# A nanobody against a bacterial Hpt domain

The target is an Hpt (histidine phosphotransfer) domain-containing protein from a Gemmatimonadales bacterium. The site is a largely helical surface mixing greasy and polar side chains. Every structure and outcome here comes from computation, with no affinity measured.

Target: MTEPESGGPLLDPAAFVRLREWGGDELLRKMIELFIQNTPARMDQIRTGVTDGDADAIERGAHSLKSSCGNLGAEQTRALAQRMETLGEESRLDEARALLPELDTTYDATLRAMIQARDRNVKEKTE

Starting nanobody: QVQLQESGGGLVQAGGSLRLSCAASGNISDFFNVGWYRQAPGKERELVAGIFFLGVIAYADSVKGRFTISRDNAKNTVYLQMNSLKPEDTAVYYCAVTKNIFNVSRGSFAYWGQGTQVTVSS

Structure prediction before any mutation:
Amino acid sequence: MTEPESGGPLLDPAAFVRLREWGGDELLRKMIELFIQNTPARMDQIRTGVTDGDADAIERGAHSLKSSCGNLGAEQTRALAQRMETLGEESRLDEARALLPELDTTYDATLRAMIQARDRNVKEKTE
Amino acid sequence: QVQLQESGGGLVQAGGSLRLSCAASGNISDFFNVGWYRQAPGKERELVAGIFFLGVIAYADSVKGRFTISRDNAKNTVYLQMNSLKPEDTAVYYCAVTKNIFNVSRGSFAYWGQGTQVTVSS
């Protein structure tokens, strides 16, 4: 998948602004760290579900990934996770397998952007 | 559909305490955030306290140290313990469940209770 087809930034800054408004840098930092710590396992659940033909695993993994992405403004990955969740719910395994590379690539870019956001917030705190 | 019912509001003197409850019914599996909001006359609805993804809790600065949000998953109920109440806390208090933090004000991604009045007299 190319960037022009996805459009927009990988991380919507409005989500970070909102989290700072509600609970300051501490809330934002905690939410970013939880994303980094927990979403790799959700993505692995989806990958394994595709490999094993386990529609329930695809649906559950995608549901959890969608939640994490939505709360941190990762709309491109959230939208793909929503599509993957629907495919798992409907047991459309061939379509889930076809979607997986795009989800994988977009998620990987999103995770890298989240790590960069964490590192910026850590540096600001230690000044 | 999701239905939310608040209870526990009322009239209390400044310095007093109230405990609000919000009971949820229906399927809330897609609603990852739950919170208490309030709206005073002539003001916009504002977040008071929320429980977010993975149990992360946040409070508005104006209530930190005085209010505590908690939930009982077995009863599908969320609570707001309000201590050291001030006249400025007077408002209608609403609970809501939302799919994400961006959509709390859009209605289509959130369910809201009917509200419970809290009045703090000086």
């Amino acid at each position: 998948m190319t960037e022009p087809e996805s459009g927009g930034p990988l991380l919507d800054p409005a989500a970070f602004v909102r989290l700072r408004e509600w609970g300051g840098d501490e809330l934002l930092r905690k939410m970013i760290e939880l994303f980094i710590q927990n979403t790799p396992a959700r993505m692995d659940q989806i990958r394994t579900g595709v490999t094993d033909g386990d529609a329930d695993a695809i649906e559950r993994g995608a549901h959890s990934l969608k939640s994490s992405c939505g709360n941190l403004g990762a709309e491109q990955t959230r939208a793909l996770a929503q599509r993957m969740e629907t495919l798992g719910e409907e047991s459309r395994l061939d379509e889930a397998r076809a979607l997986l590379p795009e989800l994988d690539t977009t998620y990987d870019a999103t995770l890298r952007a989240m790590i960069q956001a964490r590192d910026r917030n850590v540096k600001e705190k230690t000044e | 559909q999701v239905q939310l019912q608040e209870s526990g509001g009322g009239l209390v003197q400044a310095g007093g305490s109230l405990r609000l409850s919000c009971a949820a019914s229906g399927n809330i599996s897609d609603f990852f955030n739950v919170g208490w909001y309030r709206q005073a006359p002539g003001k916009e609805r504002e977040l008071v306290a929320g429980i977010f993804f993975l149990g992360v809790i946040a409070y508005a600065d104006s209530v930190k140290g005085r209010f505590t949000i908690s939930r009982d998953n077995a009863k599908n109920t969320v609570y707001l313990q309000m201590n050291s109440l001030k006249p400025e806390d007077t408002a209608v208090y609403y609970c809501a469940v939302t799919k994400n933090i961006f959509n709390v004000s859009r209605g289509s991604f959130a369910y809201w209770g009917q509200g419970t009045q809290v009045t703090v007299s000086s």

Numbering runs sequentially along each chain. Mutations are always in the binder, and each trial builds on, and is compared with, the running best.

## CDR2 and CDR3

Q: Binder Ala58 rests on target Leu27, and Phe102 on target Ala15. What's the predicted verdict on p.Ala58Arg + p.Phe102His?

A: Unfavourable, with weaker binding expected. No reliable pose emerges, and neither mutation can be blamed alone.

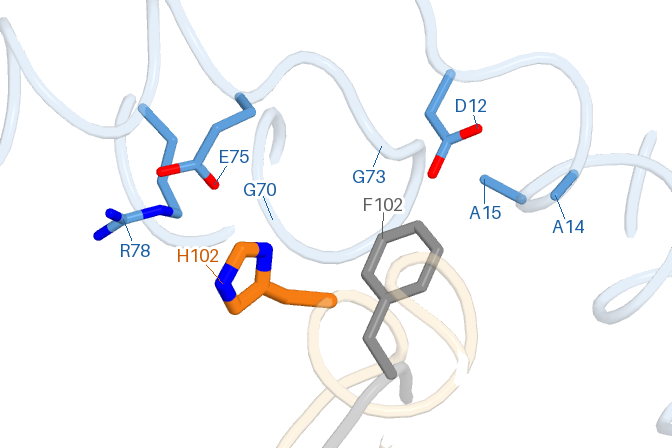
p.Phe102His near target Asp12, Ala15 and Gly70, with the old side chain gray, the new one orange and target residues blue. Each close-up shows one of several predicted models, with close polar atoms joined by dashes; the text follows the consensus of the predictions, so the two can differ.

Q: Binder Tyr59 only grazes target Trp22, while Phe102 meets Ala15. Does the p.Tyr59His + p.Phe102Leu variant hold on as well as before?

A: Yes, far better in the prediction, and it becomes the running best. The pose shifts: His59's backbone hydrogen-bonds to target Glu26, Leu102 packs against Leu19 and Asn71, and binder Tyr37 bonds to Trp22's backbone. The new seating probably helps, though the credit cannot be divided.

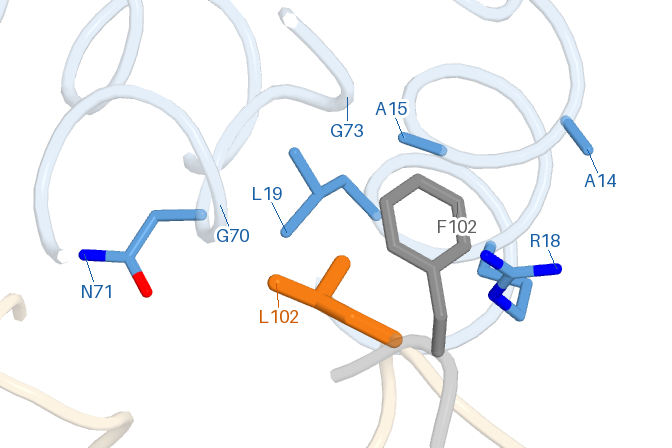
p.Phe102Leu near target Ala15, Leu19 and Asn71.

## CDR1

Q: Binder Phe31 has no lasting target contact. Is p.Phe31Trp predicted to bind more strongly?

A: No, it appears to bind far more weakly, with no dependable pose. Contacts offer no explanation.

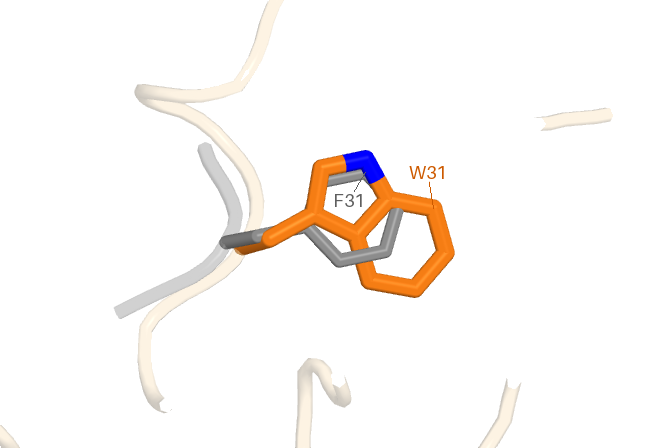
p.Phe31Trp laid onto the earlier pose, with no target residue close enough to draw.

Q: Binder Asn33 also lacks a steady contact in this pose. How does p.Asn33Ser change predicted affinity?

A: It probably lowers it greatly. Ser33 stays out of contact, but the binder shifts, parting Phe53 from target Leu19 and Ile101 from Trp22. Asn33 may support the neighbouring loops.

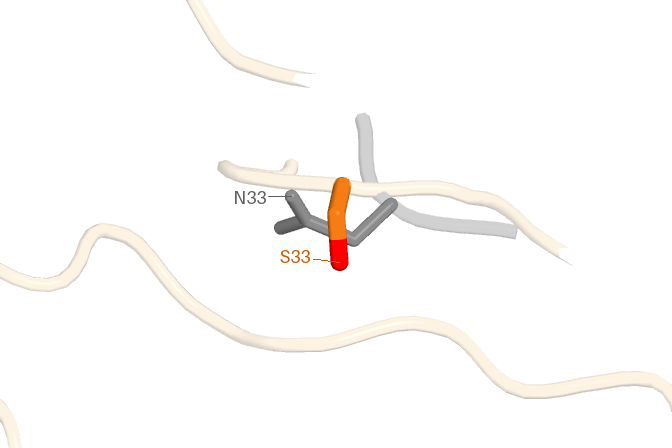
p.Asn33Ser, with no target residue in drawing range.

## The loops facing Leu19 and Leu27

Q: Binder Leu102 lies against target Leu19 and Asn71. Suppose p.Leu102Asn were present. Would this be a poorer binder?

A: Yes, a much poorer one, by prediction. Asn102 touches Ala15 instead, the pose moves, and binder Phe53 leaves Leu19. In this setting, the lost hydrophobic packing seems to go uncompensated.

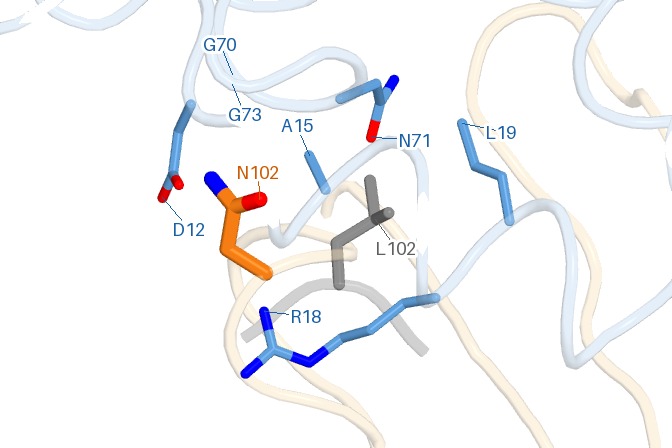
p.Leu102Asn near target Ala15, Leu19 and Asn71.

Q: Binder Val56 touches target Leu27 and Lys30, and Ala110 touches Trp22. What's the verdict on p.Val56Ile + p.Ala110Ser?

A: Unfavourable, with weaker predicted binding. Ile56 meets Lys30, Met31 and Leu34 but leaves Leu27, while Ser110 scarcely reaches Trp22. Binder Phe53 also loses Leu19. Either added bulk or added polarity could disturb the fit.

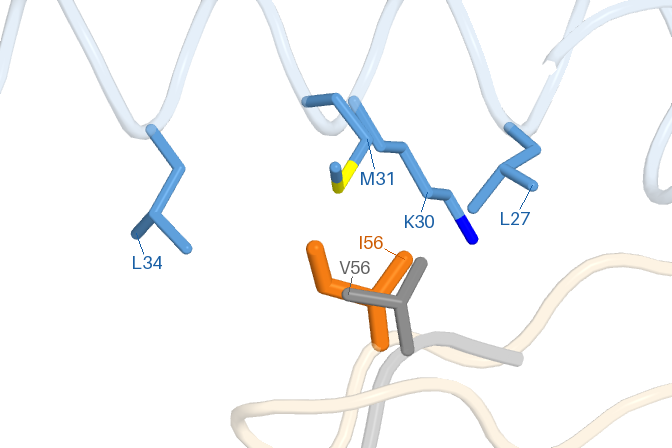
p.Val56Ile near target Leu27, Lys30, Met31 and Leu34.

Q: Binder Ala58 sits against target Glu26 and Leu27, and Leu102 against Leu19 and Asn71. Does p.Ala58Pro + p.Leu102Tyr hold on as well as before?

A: No, it is predicted to hold far less well, and its placement is uncertain. Proline might distort the backbone, or tyrosine might crowd the site.

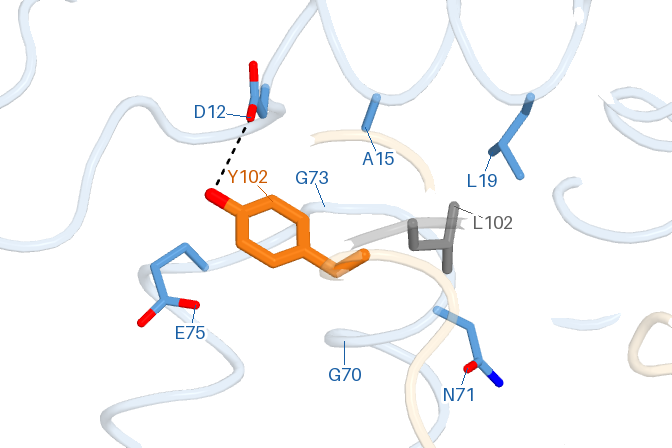
p.Leu102Tyr near target Ala15, Leu19 and Asn71.

Q: Binder Phe53 contacts target Leu19, Met31 and Asn71. Ile101 packs against Leu19 and Trp22, and its backbone bonds to Arg18. Is p.Phe53Trp + p.Ile101Arg predicted to bind more strongly?

A: No, much more weakly. The pose shifts, Trp53 loses Leu19, and Arg101 finds no steady partner. A positive charge plausibly suits this greasy patch beside Arg18 poorly, though the mutations are not separated here.

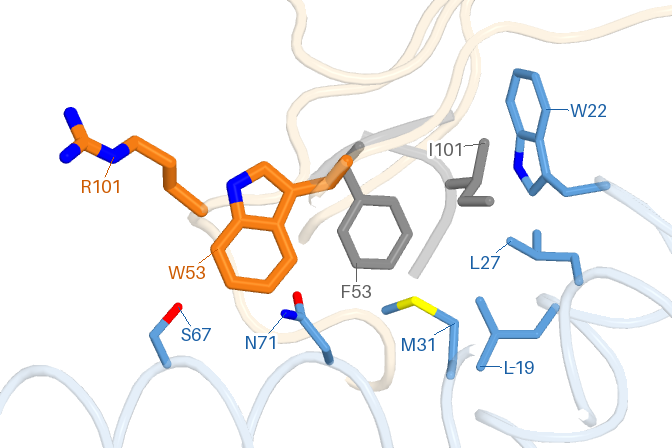
p.Phe53Trp + p.Ile101Arg near target Leu19, Trp22, Met31 and Asn71.

## Back to CDR1

Q: Binder Phe32 no longer keeps any steady target contact. How does p.Phe32Glu change affinity?

A: The prediction is that it raises it, so Glu32 joins the running best. It makes no lasting contact either, but binder Ala96 and Thr98 now reach target Trp22, and Ile101 packs against Arg18. The benefit looks indirect.

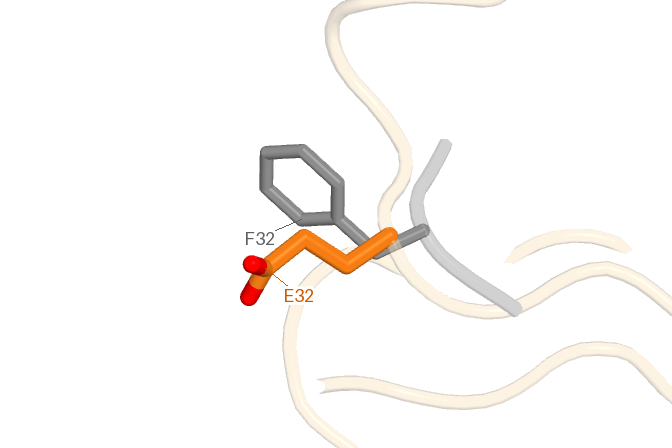
p.Phe32Glu, with no target residue near enough to show.

Q: Binder Phe31 still has no regular partner on the target. Suppose p.Phe31Trp were present beside Glu32. Would this be a poorer binder?

A: Yes, a poorer one is expected. Trp31 gains no contact, so any cause may lie in the loop's own shape.

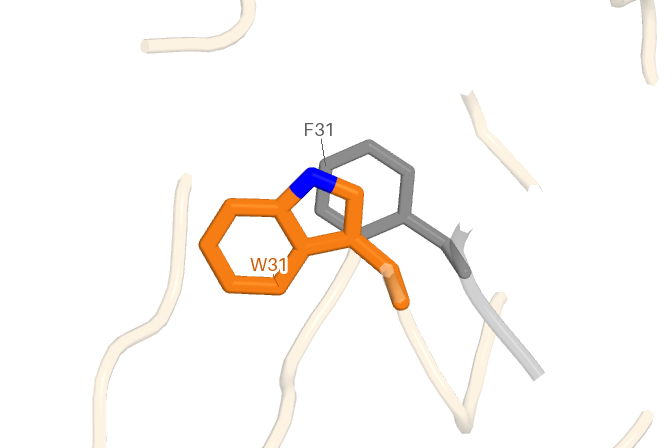
p.Phe31Trp, with no target residue in drawing range.

## The CDR2 aromatics and their CDR3 neighbours

Q: Binder Phe52 covers target Trp22, Gly23 and Leu27, while Phe53 covers Leu19, Met31 and Asn71. What's the verdict on p.Phe52Trp + p.Phe53Pro?

A: Strongly unfavourable, with much weaker modelled binding. Trp52 loses Gly23, Pro53 merely brushes Asn71, and binder His59's bond to Glu26 disappears. Proline probably cannot fill the space a phenyl ring occupies.

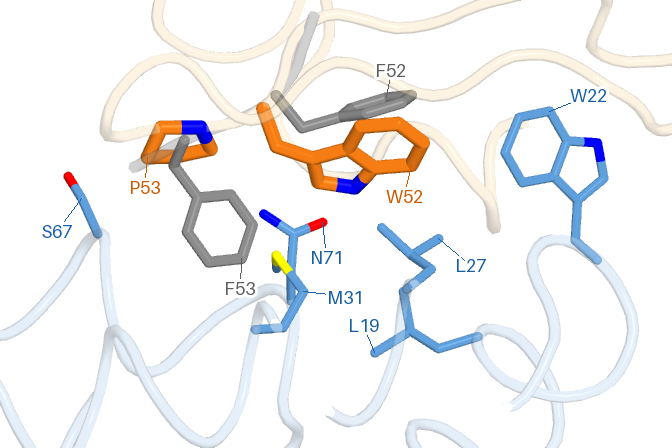
p.Phe52Trp + p.Phe53Pro near target Leu19, Trp22, Leu27 and Met31, with the old binder laid onto the new pose.

Q: Binder Phe52 has those same partners, and Ile101 touches target Arg18, Leu19 and Trp22. Does p.Phe52Met + p.Ile101Trp hold on as well as before?

A: No, its predicted hold is far weaker, and no convincing pose forms. Both replacements are hydrophobic, which suggests that shape matters as well as greasiness.

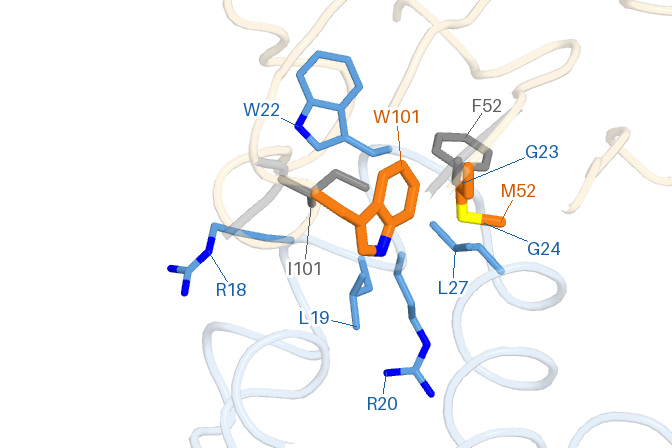
p.Phe52Met + p.Ile101Trp laid onto the earlier pose, near target Arg18, Leu19, Trp22 and Leu27.

Q: Binder Phe53 spans target Leu19, Met31 and Asn71, and Leu54 touches Leu34. Is p.Phe53Leu + p.Leu54Phe predicted to bind more strongly?

A: No, it appears to bind more weakly. Leu53 trades Leu19 for Ser68, and Phe54 adds Phe35 and Asn38. As the pose shifts, binder Tyr37 loses Trp22, a loss the new contacts apparently fail to offset.

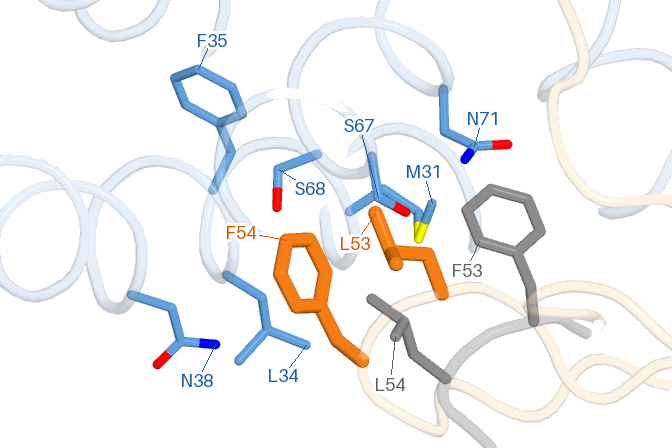
p.Phe53Leu + p.Leu54Phe near target Met31, Leu34, Phe35 and Asn38.

Q: With binder Phe53 still on target Leu19, Met31 and Asn71, how does p.Phe53Trp alone change affinity?

A: It probably lowers it, the model says. Trp53 keeps Met31 and Asn71, reaches Ser68 and hydrogen-bonds to Ser67, but gives up Leu19. The extra bond seems a poor exchange for hydrophobic packing.

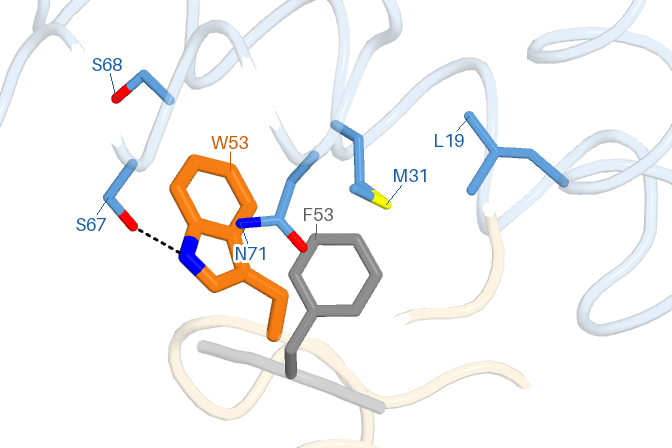
p.Phe53Trp near target Leu19, Met31, Ser67 and Asn71.

Q: Binder Phe52 and Phe53 together cover the target patch around Leu19, Trp22, Leu27 and Met31. Suppose p.Phe52Ser + p.Phe53Tyr were present. Would this be a poorer binder?

A: Yes, far poorer by prediction, with no trustworthy pose. Small, polar serine would likely leave a gap beside Trp22 and Leu27, although tyrosine may contribute.

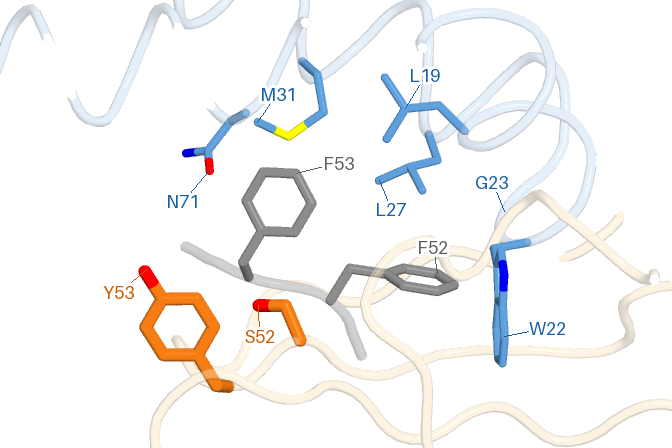
p.Phe52Ser + p.Phe53Tyr laid onto the earlier pose, near target Leu19, Trp22, Leu27 and Met31.

Q: Binder Thr98 touches target Trp22, and Phe53 retains Leu19, Met31 and Asn71. What's the verdict on p.Phe53Tyr + p.Thr98Ile?

A: Neutral. Predicted binding is about unchanged, and the running best stands. Tyr53 keeps only Asn71, Ile98 stays on Trp22, and the backbones of binder Asn100 and Asn103 gain hydrogen bonds to Arg18. Gains and losses may cancel.

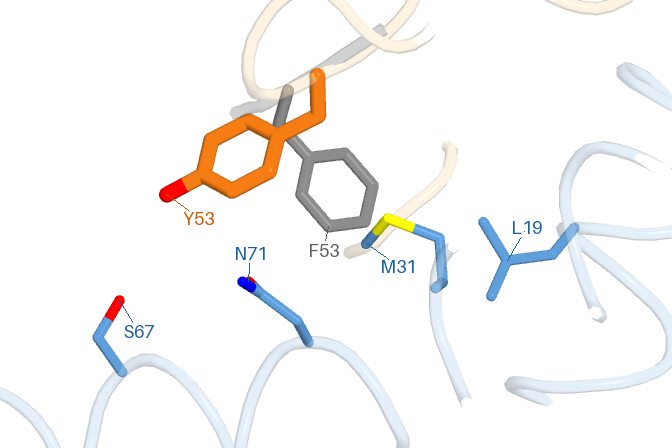
p.Phe53Tyr near target Leu19, Met31, Ser67 and Asn71.

Q: Binder Thr98 meets target Trp22, while Leu102 now touches Ala15, Leu19, Asn71 and Leu72. Does p.Thr98Ile + p.Leu102Asn hold on as well as before?

A: Yes, and even better in the prediction, making it the running best. Ile98 packs against Trp22, and Asn102 hydrogen-bonds to Asn71. The backbone bonds to Arg18 appear again, hinting that Ile98 helps position CDR3. Asn102 fared badly before Glu32 and Ile98 were present, so its value seems to depend on context.

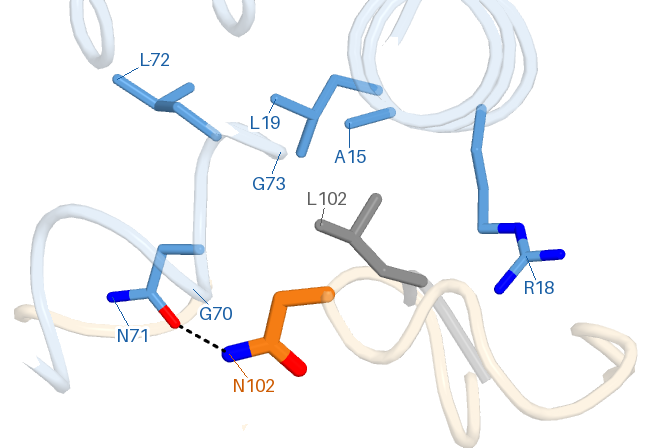
p.Leu102Asn near target Arg18, Leu19 and Asn71.

## The whole interface

The overall best carries p.Phe32Glu + p.Tyr59His + p.Thr98Ile + p.Phe102Asn. It is predicted to bind far better than the starting nanobody, with a confidently modelled interface.

Final nanobody: QVQLQESGGGLVQAGGSLRLSCAASGNISDFENVGWYRQAPGKERELVAGIFFLGVIAHADSVKGRFTISRDNAKNTVYLQMNSLKPEDTAVYYCAVIKNINNVSRGSFAYWGQGTQVTVSS

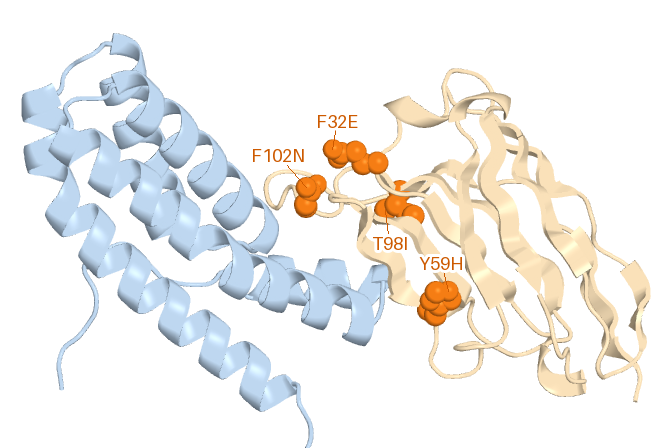
The final complex, with the target pale blue, the binder pale orange and side chains that differ from the start as orange spheres.

What does this target want? The predictions favor a hydrophobic cradle for its Trp22, built from binder Tyr37, Phe52, Ile98, Ile101, Ala110 and Trp112. They favor phenylalanine at 52 and 53, covering target Leu19, Leu27 and Met31, with compact, nonpolar Val56 and Ala58 alongside.

Polar contacts surround that core. The CDR3 backbone bonds to target Arg18, while binder His59's backbone and Lys64's charge engage Glu26. Position 102 takes leucine for packing or, alongside Glu32 and Ile98, asparagine for a bond to target Asn71. Away from direct contact, the predictions favor Phe31, Glu32 and Asn33.

They disfavor tryptophan at 31 or 53 and serine at 33. On the less certain evidence of paired mutations, they also argue against replacing Phe52, placing proline at 53 or 58, or putting a bulky or charged side chain at 101.